Nanobody mutants against an acylphosphatase from Lipomycetaceae

The target, a Lipomycetaceae acylphosphatase (possibly one domain of it): MDSTLRRVAFEVHGRVQGVGFRKFAEALRTGVTGWVLNTRHGTVKGEAQGAANTIERLVEALKAGPMLSRVDKIDYKYIDVLSSENGFVVRPGRW

The starting nanobody, numbered sequentially along the chain as the target is: QVQLVESGGGLVQAGDSLRLACAASGITISDFEMGWFRQAPGKEREYIARISPRDGSTYYADSVKGRYTISRDNAKNTAYLQMNSLKPEDTANYYCAAVYYSKRGPINRITAYWGQGTQVTVSS

Predicted structure:
Amino acid sequence: MDSTLRRVAFEVHGRVQGVGFRKFAEALRTGVTGWVLNTRHGTVKGEAQGAANTIERLVEALKAGPMLSRVDKIDYKYIDVLSSENGFVVRPGRW
Amino acid sequence: QVQLVESGGGLVQAGDSLRLACAASGITISDFEMGWFRQAPGKEREYIARISPRDGSTYYADSVKGRYTISRDNAKNTAYLQMNSLKPEDTANYYCAAVYYSKRGPINRITAYWGQGTQVTVSS
């Protein structure tokens, strides 16, 4: 598992607070670590790390299907993996 | 400025056909994933069809597969949804969307434009 990890950072724009969070929570049933939060600017941002194929499925979900409902824009990029991360957490938002 | 304008909705009887159109301005649809969504009262928006810009490959939700056909006419800058064998459960507001994928350095961007919708009502 650790030899093929990938990490993605993302930000979802549109009418996405609440809705974007639930849809991301549903996608995360595929076993990733990371975090998500609602920003004070009305976006949902986060980071997700997991096996390369799991992260690819998450990215494909961002590109298609339910993630496009009321979504105006999604930015994402691959970032360096973390060596010691457990679980997926919803952070307190609106920073 | 981008506009997507849906048309072709209306009141029809079960078993009828309708053809929806999505006329685009401000973009060239040959560069975009074009999609159709629908939303019935009190329900979440349902993703029902998509046509890819490059190879023309399609996707259909199981609820409409075999009855609906998505297409596009690049010369008219218009996407279409042919809906056959309509059922009362197909009653919904139908939305066109245009989705563009771009990359700027390390950042990948997915941009979506939405139409205002056209109502389809199927009576029994």

Nothing was tested at the bench, and all the structures and effects on binding described here are a model's predictions.

1. The mutation R50S, in CDR2 of the nanobody, caused a large predicted loss against the starting design. Arg50 had only grazed Ala64 of a target helix, yet with serine in its place the model could not position the nanobody reliably. So faint a contact did not explain the result. The long, charged side chain may have mattered to the nanobody's own surface or to its charge balance, and the starting sequence remained the working design.

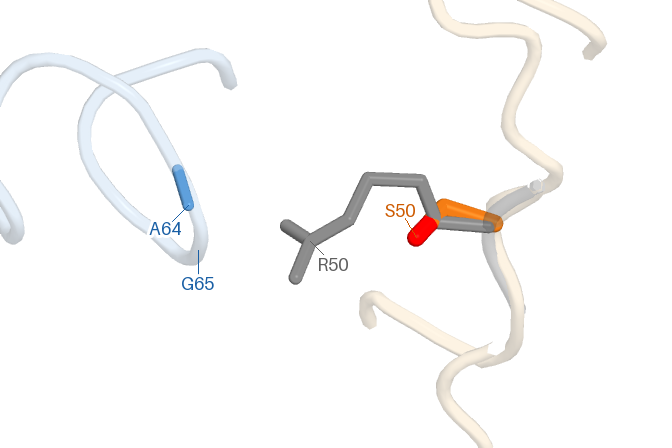
R50S laid onto the earlier design's pose near target Ala64 and Gly65, with the old side chain in gray, the new one in orange and target residues in blue. Each close-up shows one of several predicted models, with close polar atoms joined by dashes; the text counts only contacts that most of the models share.

2. With T111I, in CDR3, the mutant scored far below the working design. Thr111 had lain at the fringe of the target's Asp72 and Lys73, between nanobody residues 110 and 112, whose backbones were hydrogen-bonded to that target strand. The mutant had no dependable binding geometry. Isoleucine kept the branched shape of threonine but replaced its hydroxyl with more hydrocarbon, which may have been a poor match for these charged neighbors.

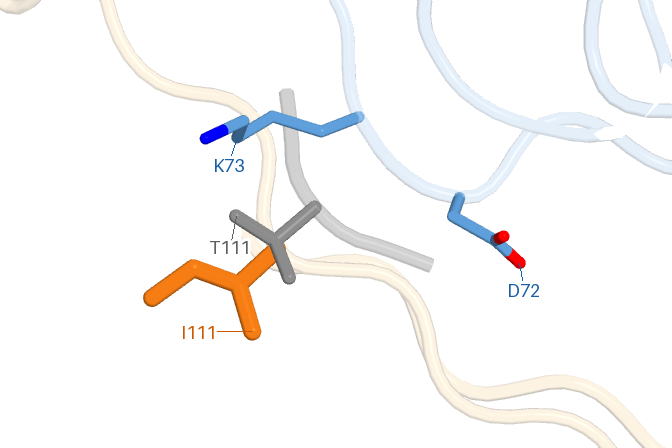
T111I laid onto the earlier design's pose, beside target Asp72 and Lys73.

3. Predicted affinity decreased with Y101D, also in CDR3. Tyr101 had rested against the target's Lys63. Aspartate kept that contact, formed a salt bridge with the lysine, and touched and hydrogen-bonded to target Tyr76. However, it also sat near the target's negative Glu60, as the nanobody's Glu33 now did, and nanobody Asn108 lost a hydrogen bond to the Tyr76 backbone. The repulsion and the lost bond plausibly outweighed the new salt bridge, and the mutation was dropped.

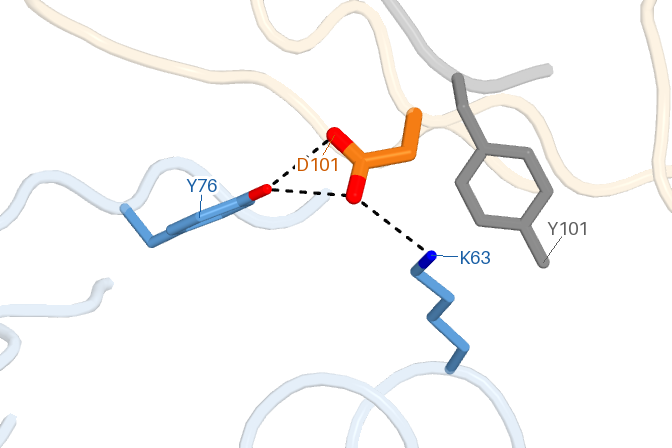
Y101D with target Lys63 and Tyr76.

4. The CDR3 pair R109F and T111D made the nanobody much less likely to bind, by the model. Arg109 had lain along the target's Lys73, despite their shared positive charge, and formed a salt bridge with target Asp75. Phenylalanine could not supply that bridge, while aspartate at 111 would have put a negative charge near target Asp72. The mutant could not be placed with any certainty, so these remained possible causes, and the effects of the two mutations could not be separated.

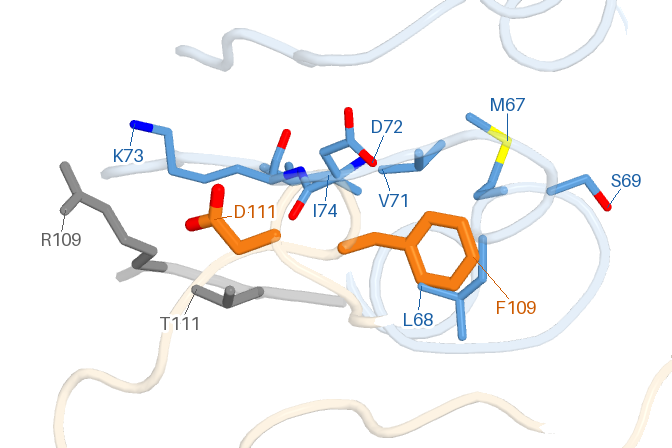
R109F and T111D laid onto the earlier design's pose, with target residues including Asp72, Lys73 and Ile74.

5. The CDR3 mutation V99I brought a large predicted gain. Neither valine nor isoleucine kept a consistent contact with the target, but the nanobody shifted on the target surface. Its Glu33, in CDR1, gained a salt bridge with target Lys63. In the framework, Phe37 came against target Ala64 and Gln39 hydrogen-bonded to the backbone of target Met67, while Tyr101 in CDR3 no longer leaned on Lys63. The extra methylene group apparently acted indirectly, perhaps by changing how CDR3 sat against the body of the nanobody. This mutant became the working design.

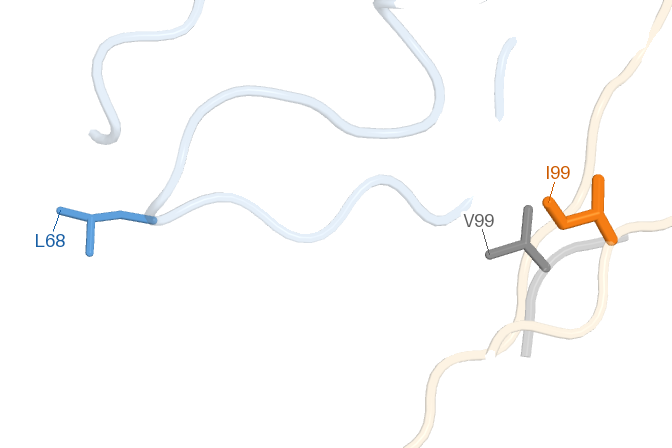
V99I with target Leu68.

6. Combining N108E with I110L in CDR3 gave a mutant that scored far below the new working design. Asn108 had been paired with the target's Tyr76 backbone to backbone, and its side chain had also bonded to that backbone. Glutamate, which cannot donate a hydrogen bond as an amide does, lost the latter link, although it made a different hydrogen bond to Tyr76. Ile110 had touched target Lys63, Ile74 and Tyr76, whereas leucine missed Tyr76. Nanobody Ile107 also came away from target Asp75. The pairing of the two strands survived, so the loss probably lay in the side chains, though neither mutation could be singled out.

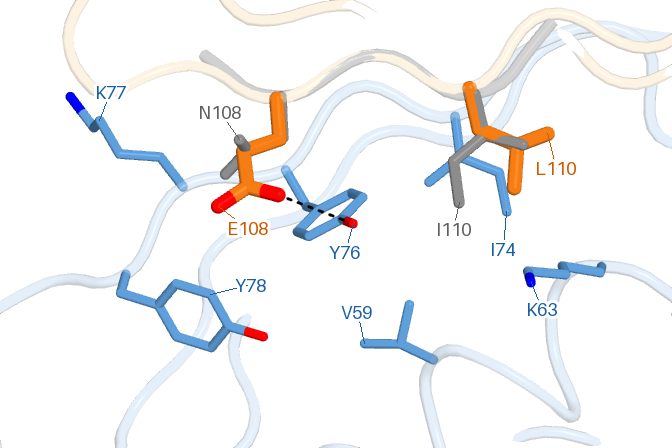
N108E and I110L with target residues including Lys63, Ile74 and Tyr76.

7. N108A on its own produced a predicted loss. Alanine preserved the main-chain pairing with the target's Tyr76 and still touched that residue, but it had no amide to make the additional hydrogen bond. That bond may have contributed, and so may the larger surface of asparagine or the weak preference of alanine for an extended strand. The working design kept Asn108.

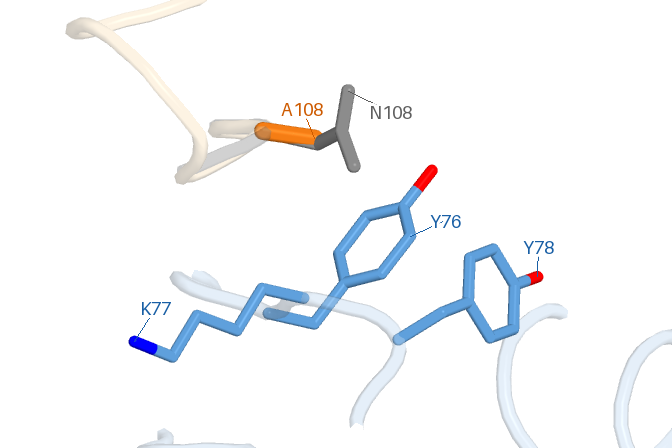
N108A beside target Tyr76, Lys77 and Tyr78.

8. Predicted affinity decreased when I110M was introduced. Methionine held the backbone hydrogen bonding to target Ile74 and the side-chain contacts with Lys63 and Ile74, but, like leucine, it lost touch with Tyr76. Being hydrophobic was evidently not enough at this position. Isoleucine branches at its first side-chain carbon, a shape that favors strands and that probably fitted the space between the target's helix and strand better than a flexible, unbranched chain.

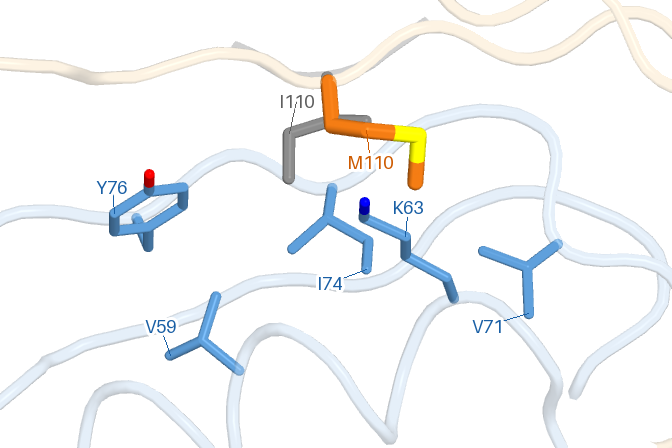
I110M among target Val59, Lys63, Val71, Ile74 and Tyr76.

9. The mutant carrying Y101P was far less likely to bind, by the model. In the working design, Tyr101 made a hydrogen bond to the target's Lys63. With proline, no trustworthy arrangement of the complex emerged. Proline removed the hydroxyl and the aromatic ring, but it also restricts the backbone and lacks an amide hydrogen, so a distorted CDR3 was a plausible cause beyond the loss of the contact.

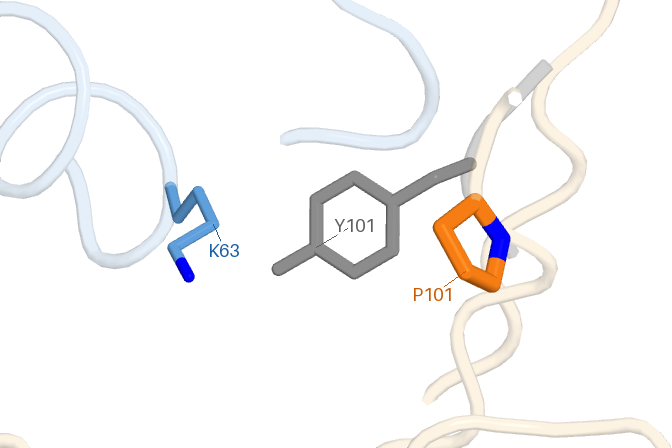
Y101P laid onto the earlier design's pose, near target Lys63.

10. N108T together with I110M scored below the working design. Threonine kept the backbone pairing and contact with target Tyr76, but not the extra hydrogen bond made by asparagine. Methionine again fell short of Tyr76, while nanobody Tyr101 settled back against target Lys63. Since I110M alone had already given a predicted loss, this mutant showed only that threonine at 108 did not rescue it.

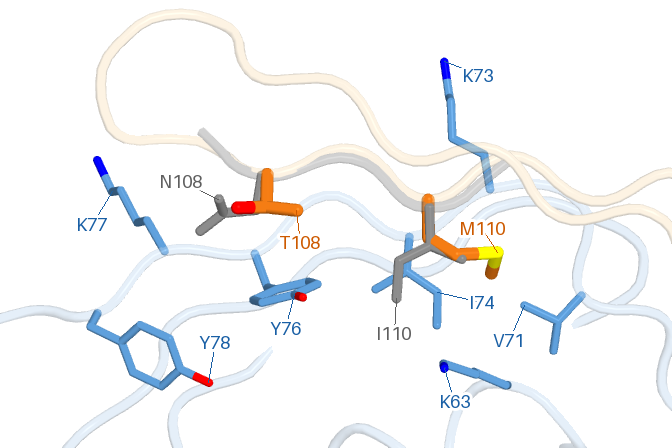
N108T and I110M with target residues including Lys63, Ile74 and Tyr76.

11. A predicted loss followed Y101Q. Although glutamine can form hydrogen bonds, it did not take over the tyrosine's bond to target Lys63 and merely brushed target Tyr76. Nanobody Arg50 no longer lay close to the similarly charged Lys63, but any relief from that repulsion was insufficient. The flexible amide seemed a poorer fit here than the rigid ring, and Tyr101 was retained.

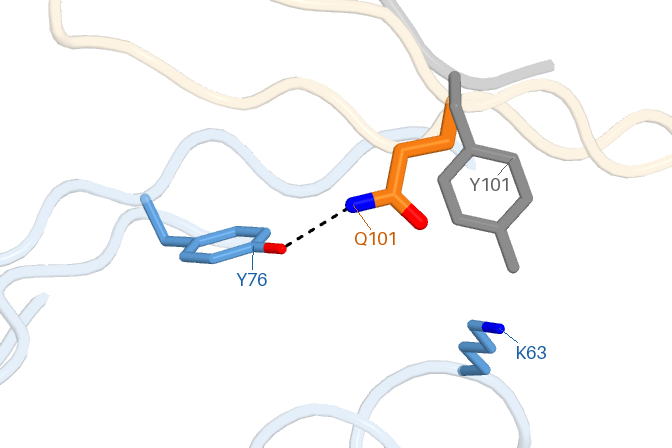
Y101Q with target Lys63 and Tyr76.

12. With Y101W and A112Y, both in CDR3, predicted affinity decreased. Tryptophan lost the hydrogen bond to target Lys63 and made only glancing contact with Tyr76. Ala112 had met the target through backbone hydrogen bonding to Asp72, and tyrosine kept this while adding contacts with target Val71 and Asp72. Elsewhere, the nanobody lost the salt bridge from Glu33 to Lys63 and the contacts of Phe37 with Ala64 and Gln39 with Met67. Either bulky ring could have eased it away from the position reached with V99I.

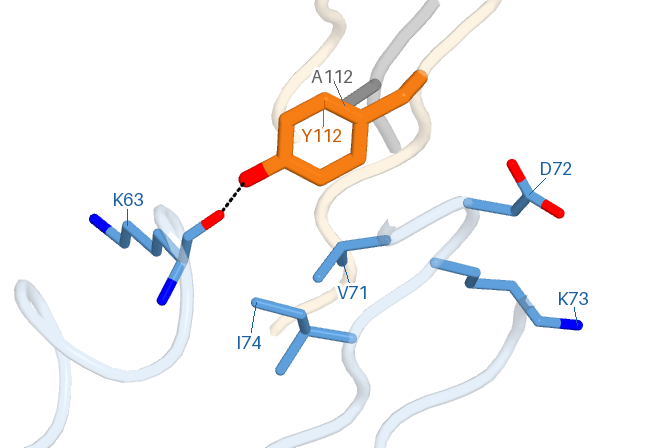
A112Y with target residues including Lys63, Val71 and Asp72.

13. R109N and I110T together led to a large predicted loss. Asparagine replaced the salt bridge to target Asp75 with a hydrogen bond and no longer lay along Lys73. Threonine kept the backbone link to target Ile74, but gave up the side-chain contacts with Lys63, Ile74 and Tyr76. The nanobody's Ile107 and Gln39 also lost contact with target Asp75 and Met67, respectively. Given the result for I110M, stripping hydrophobic bulk from 110 was a likely contributor, although the shares of the two mutations were unknown.

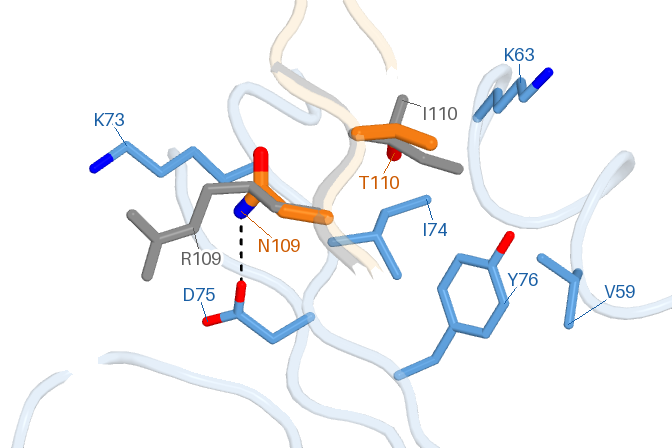
R109N and I110T with target residues including Lys63, Lys73, Ile74, Asp75 and Tyr76.

14. The mutant with N108V and A112I scored above the working design. Valine kept the backbone pairing and contact with target Tyr76, while giving up the side-chain hydrogen bond, as alanine and threonine had. Isoleucine at 112 kept the backbone link to target Asp72 and added contacts with Lys63, Val71 and Asp72. Both new residues favor strands, and the added nonpolar surface at 112 may have more than repaid the lost bond. Neither mutation was tried alone, so the predicted gain belonged to the pair, and both entered the working design.

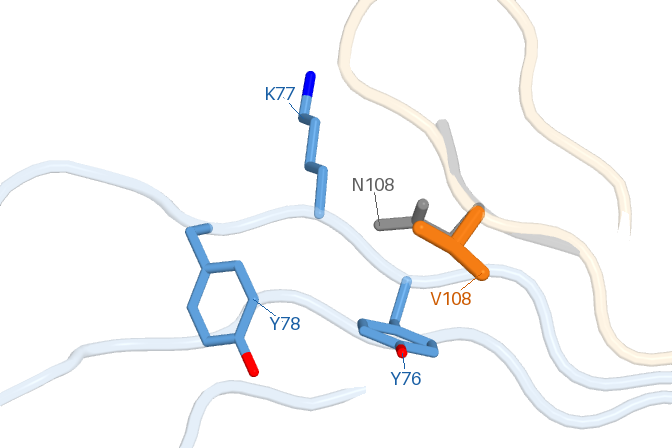
N108V beside target Tyr76, Lys77 and Tyr78.

15. Y101T with R109I left predicted affinity about unchanged. Threonine had no persistent contact with the target, so the hydrogen bond to Lys63 was gone. Isoleucine at 109 still lay against target Lys73, and shed both the salt bridge with Asp75 and the repulsion from that lysine. Nanobody Arg50 was also no longer near Lys63. Lost attractions and relieved repulsions may have roughly canceled. Neither the Tyr101 bond nor the Arg109 bridge was indispensable in this combination, but with no predicted gain the working design stood.

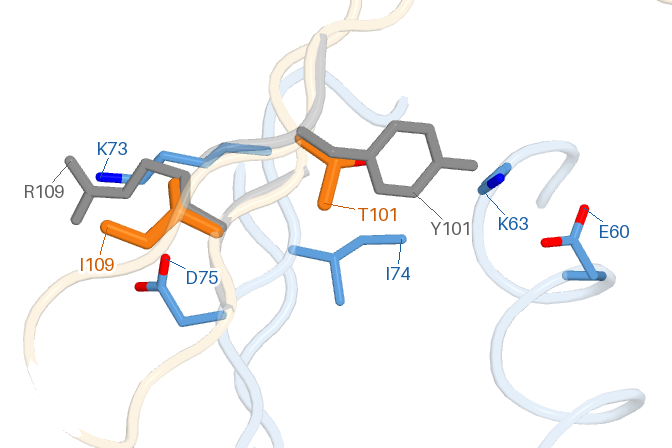
Y101T and R109I with target Glu60, Lys63, Lys73, Ile74 and Asp75.

16. By the model, I110Y with T111Y made binding much less likely. Tyr110 kept the contacts of isoleucine and also reached target Val59, while Tyr111 pressed against target Lys73, which threonine had only skimmed. Nanobody Arg109 moved off Lys73 and onto Asp75. The added contacts did not account for the outcome. Two large rings may have crowded the paired strands, and both positions had already been sensitive to single mutations.

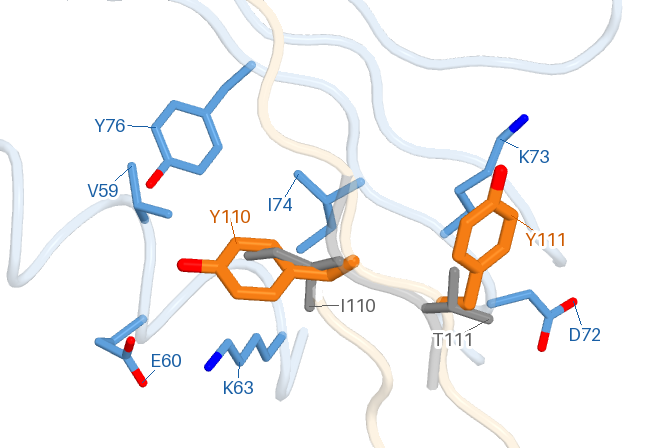
I110Y and T111Y with target residues including Val59, Lys63, Lys73, Ile74 and Tyr76.

17. The CDR3 mutant I107Q scored about level with the working design. Ile107 had rested against the target's Asp75 and Lys77, whereas glutamine only brushed these residues and Tyr76. A nonpolar contact between two charged side chains was probably worth little, which would explain why a polar replacement was tolerated. The mutation was not carried forward.

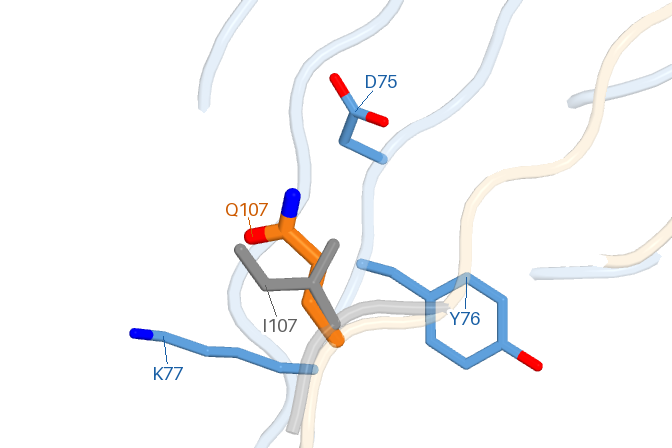
I107Q with target Asp75, Tyr76 and Lys77.

18. P106Y, in CDR3, brought no appreciable predicted gain or loss. Proline had made only marginal contact with target Tyr76 and Lys77, and tyrosine did no more despite its size. The position appeared to lie at the rim of the interface, where neither rigidity nor an aromatic ring mattered much. The working design kept Pro106.

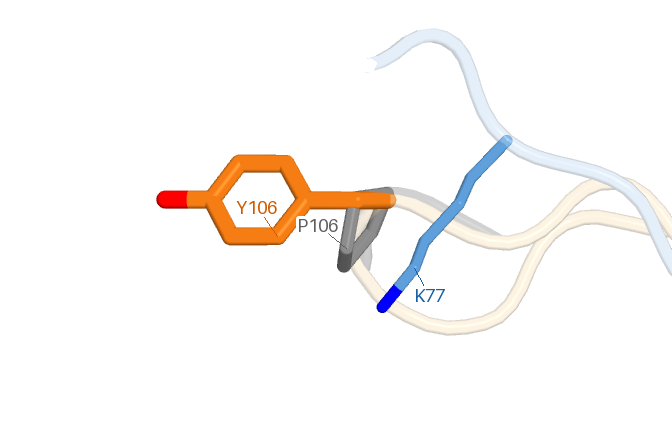
P106Y near target Lys77.

The best design overall was mutant 14, which carried V99I, N108V and A112I and scored far above the start, with a confidently predicted interface. Its sequence was: QVQLVESGGGLVQAGDSLRLACAASGITISDFEMGWFRQAPGKEREYIARISPRDGSTYYADSVKGRYTISRDNAKNTAYLQMNSLKPEDTANYYCAAIYYSKRGPIVRITIYWGQGTQVTVSS

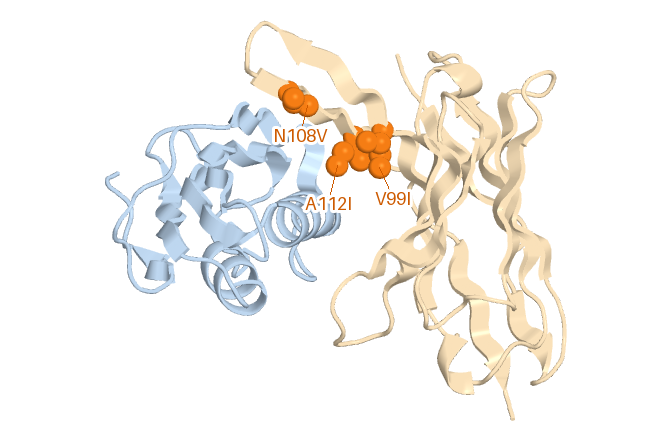
The whole final complex, with the target in pale blue, the nanobody in pale orange and the side chains that differ from the start as orange spheres.

For this target, the predictions favored a binder that laid a strand along target residues 72 to 76, with the backbones of nanobody positions 108, 110 and 112 bonded to Tyr76, Ile74 and Asp72. Isoleucine was the preferred side chain at 110, where it reached target Lys63, Ile74 and Tyr76 together. Valine at 108 and isoleucine at 112 were favored as a pair, and threonine was best left at 111. Isoleucine at 99 gave the largest predicted gain without itself holding the target.

Around that strand, the favored design paired nanobody Glu33 and Tyr101 with target Lys63, Arg50 with Glu60, and Arg109 with Asp75, although 101 and 109 could be exchanged together for threonine and isoleucine. Framework residues Phe37, Gln39, Glu44 and Arg45 met the target from Ala64 through the following loop, and Trp114 met Arg70 and Val71. Positions 106 and 107 tolerated the replacements tried. The predictions argued against shortening Arg50 to serine, against aspartate, glutamine or proline at 101, against alanine at 108, and against every replacement tried at 110 or 111, whether alone or in a pair. Extra contacts from large aromatic rings along the paired strand brought no predicted gain in the combinations tried.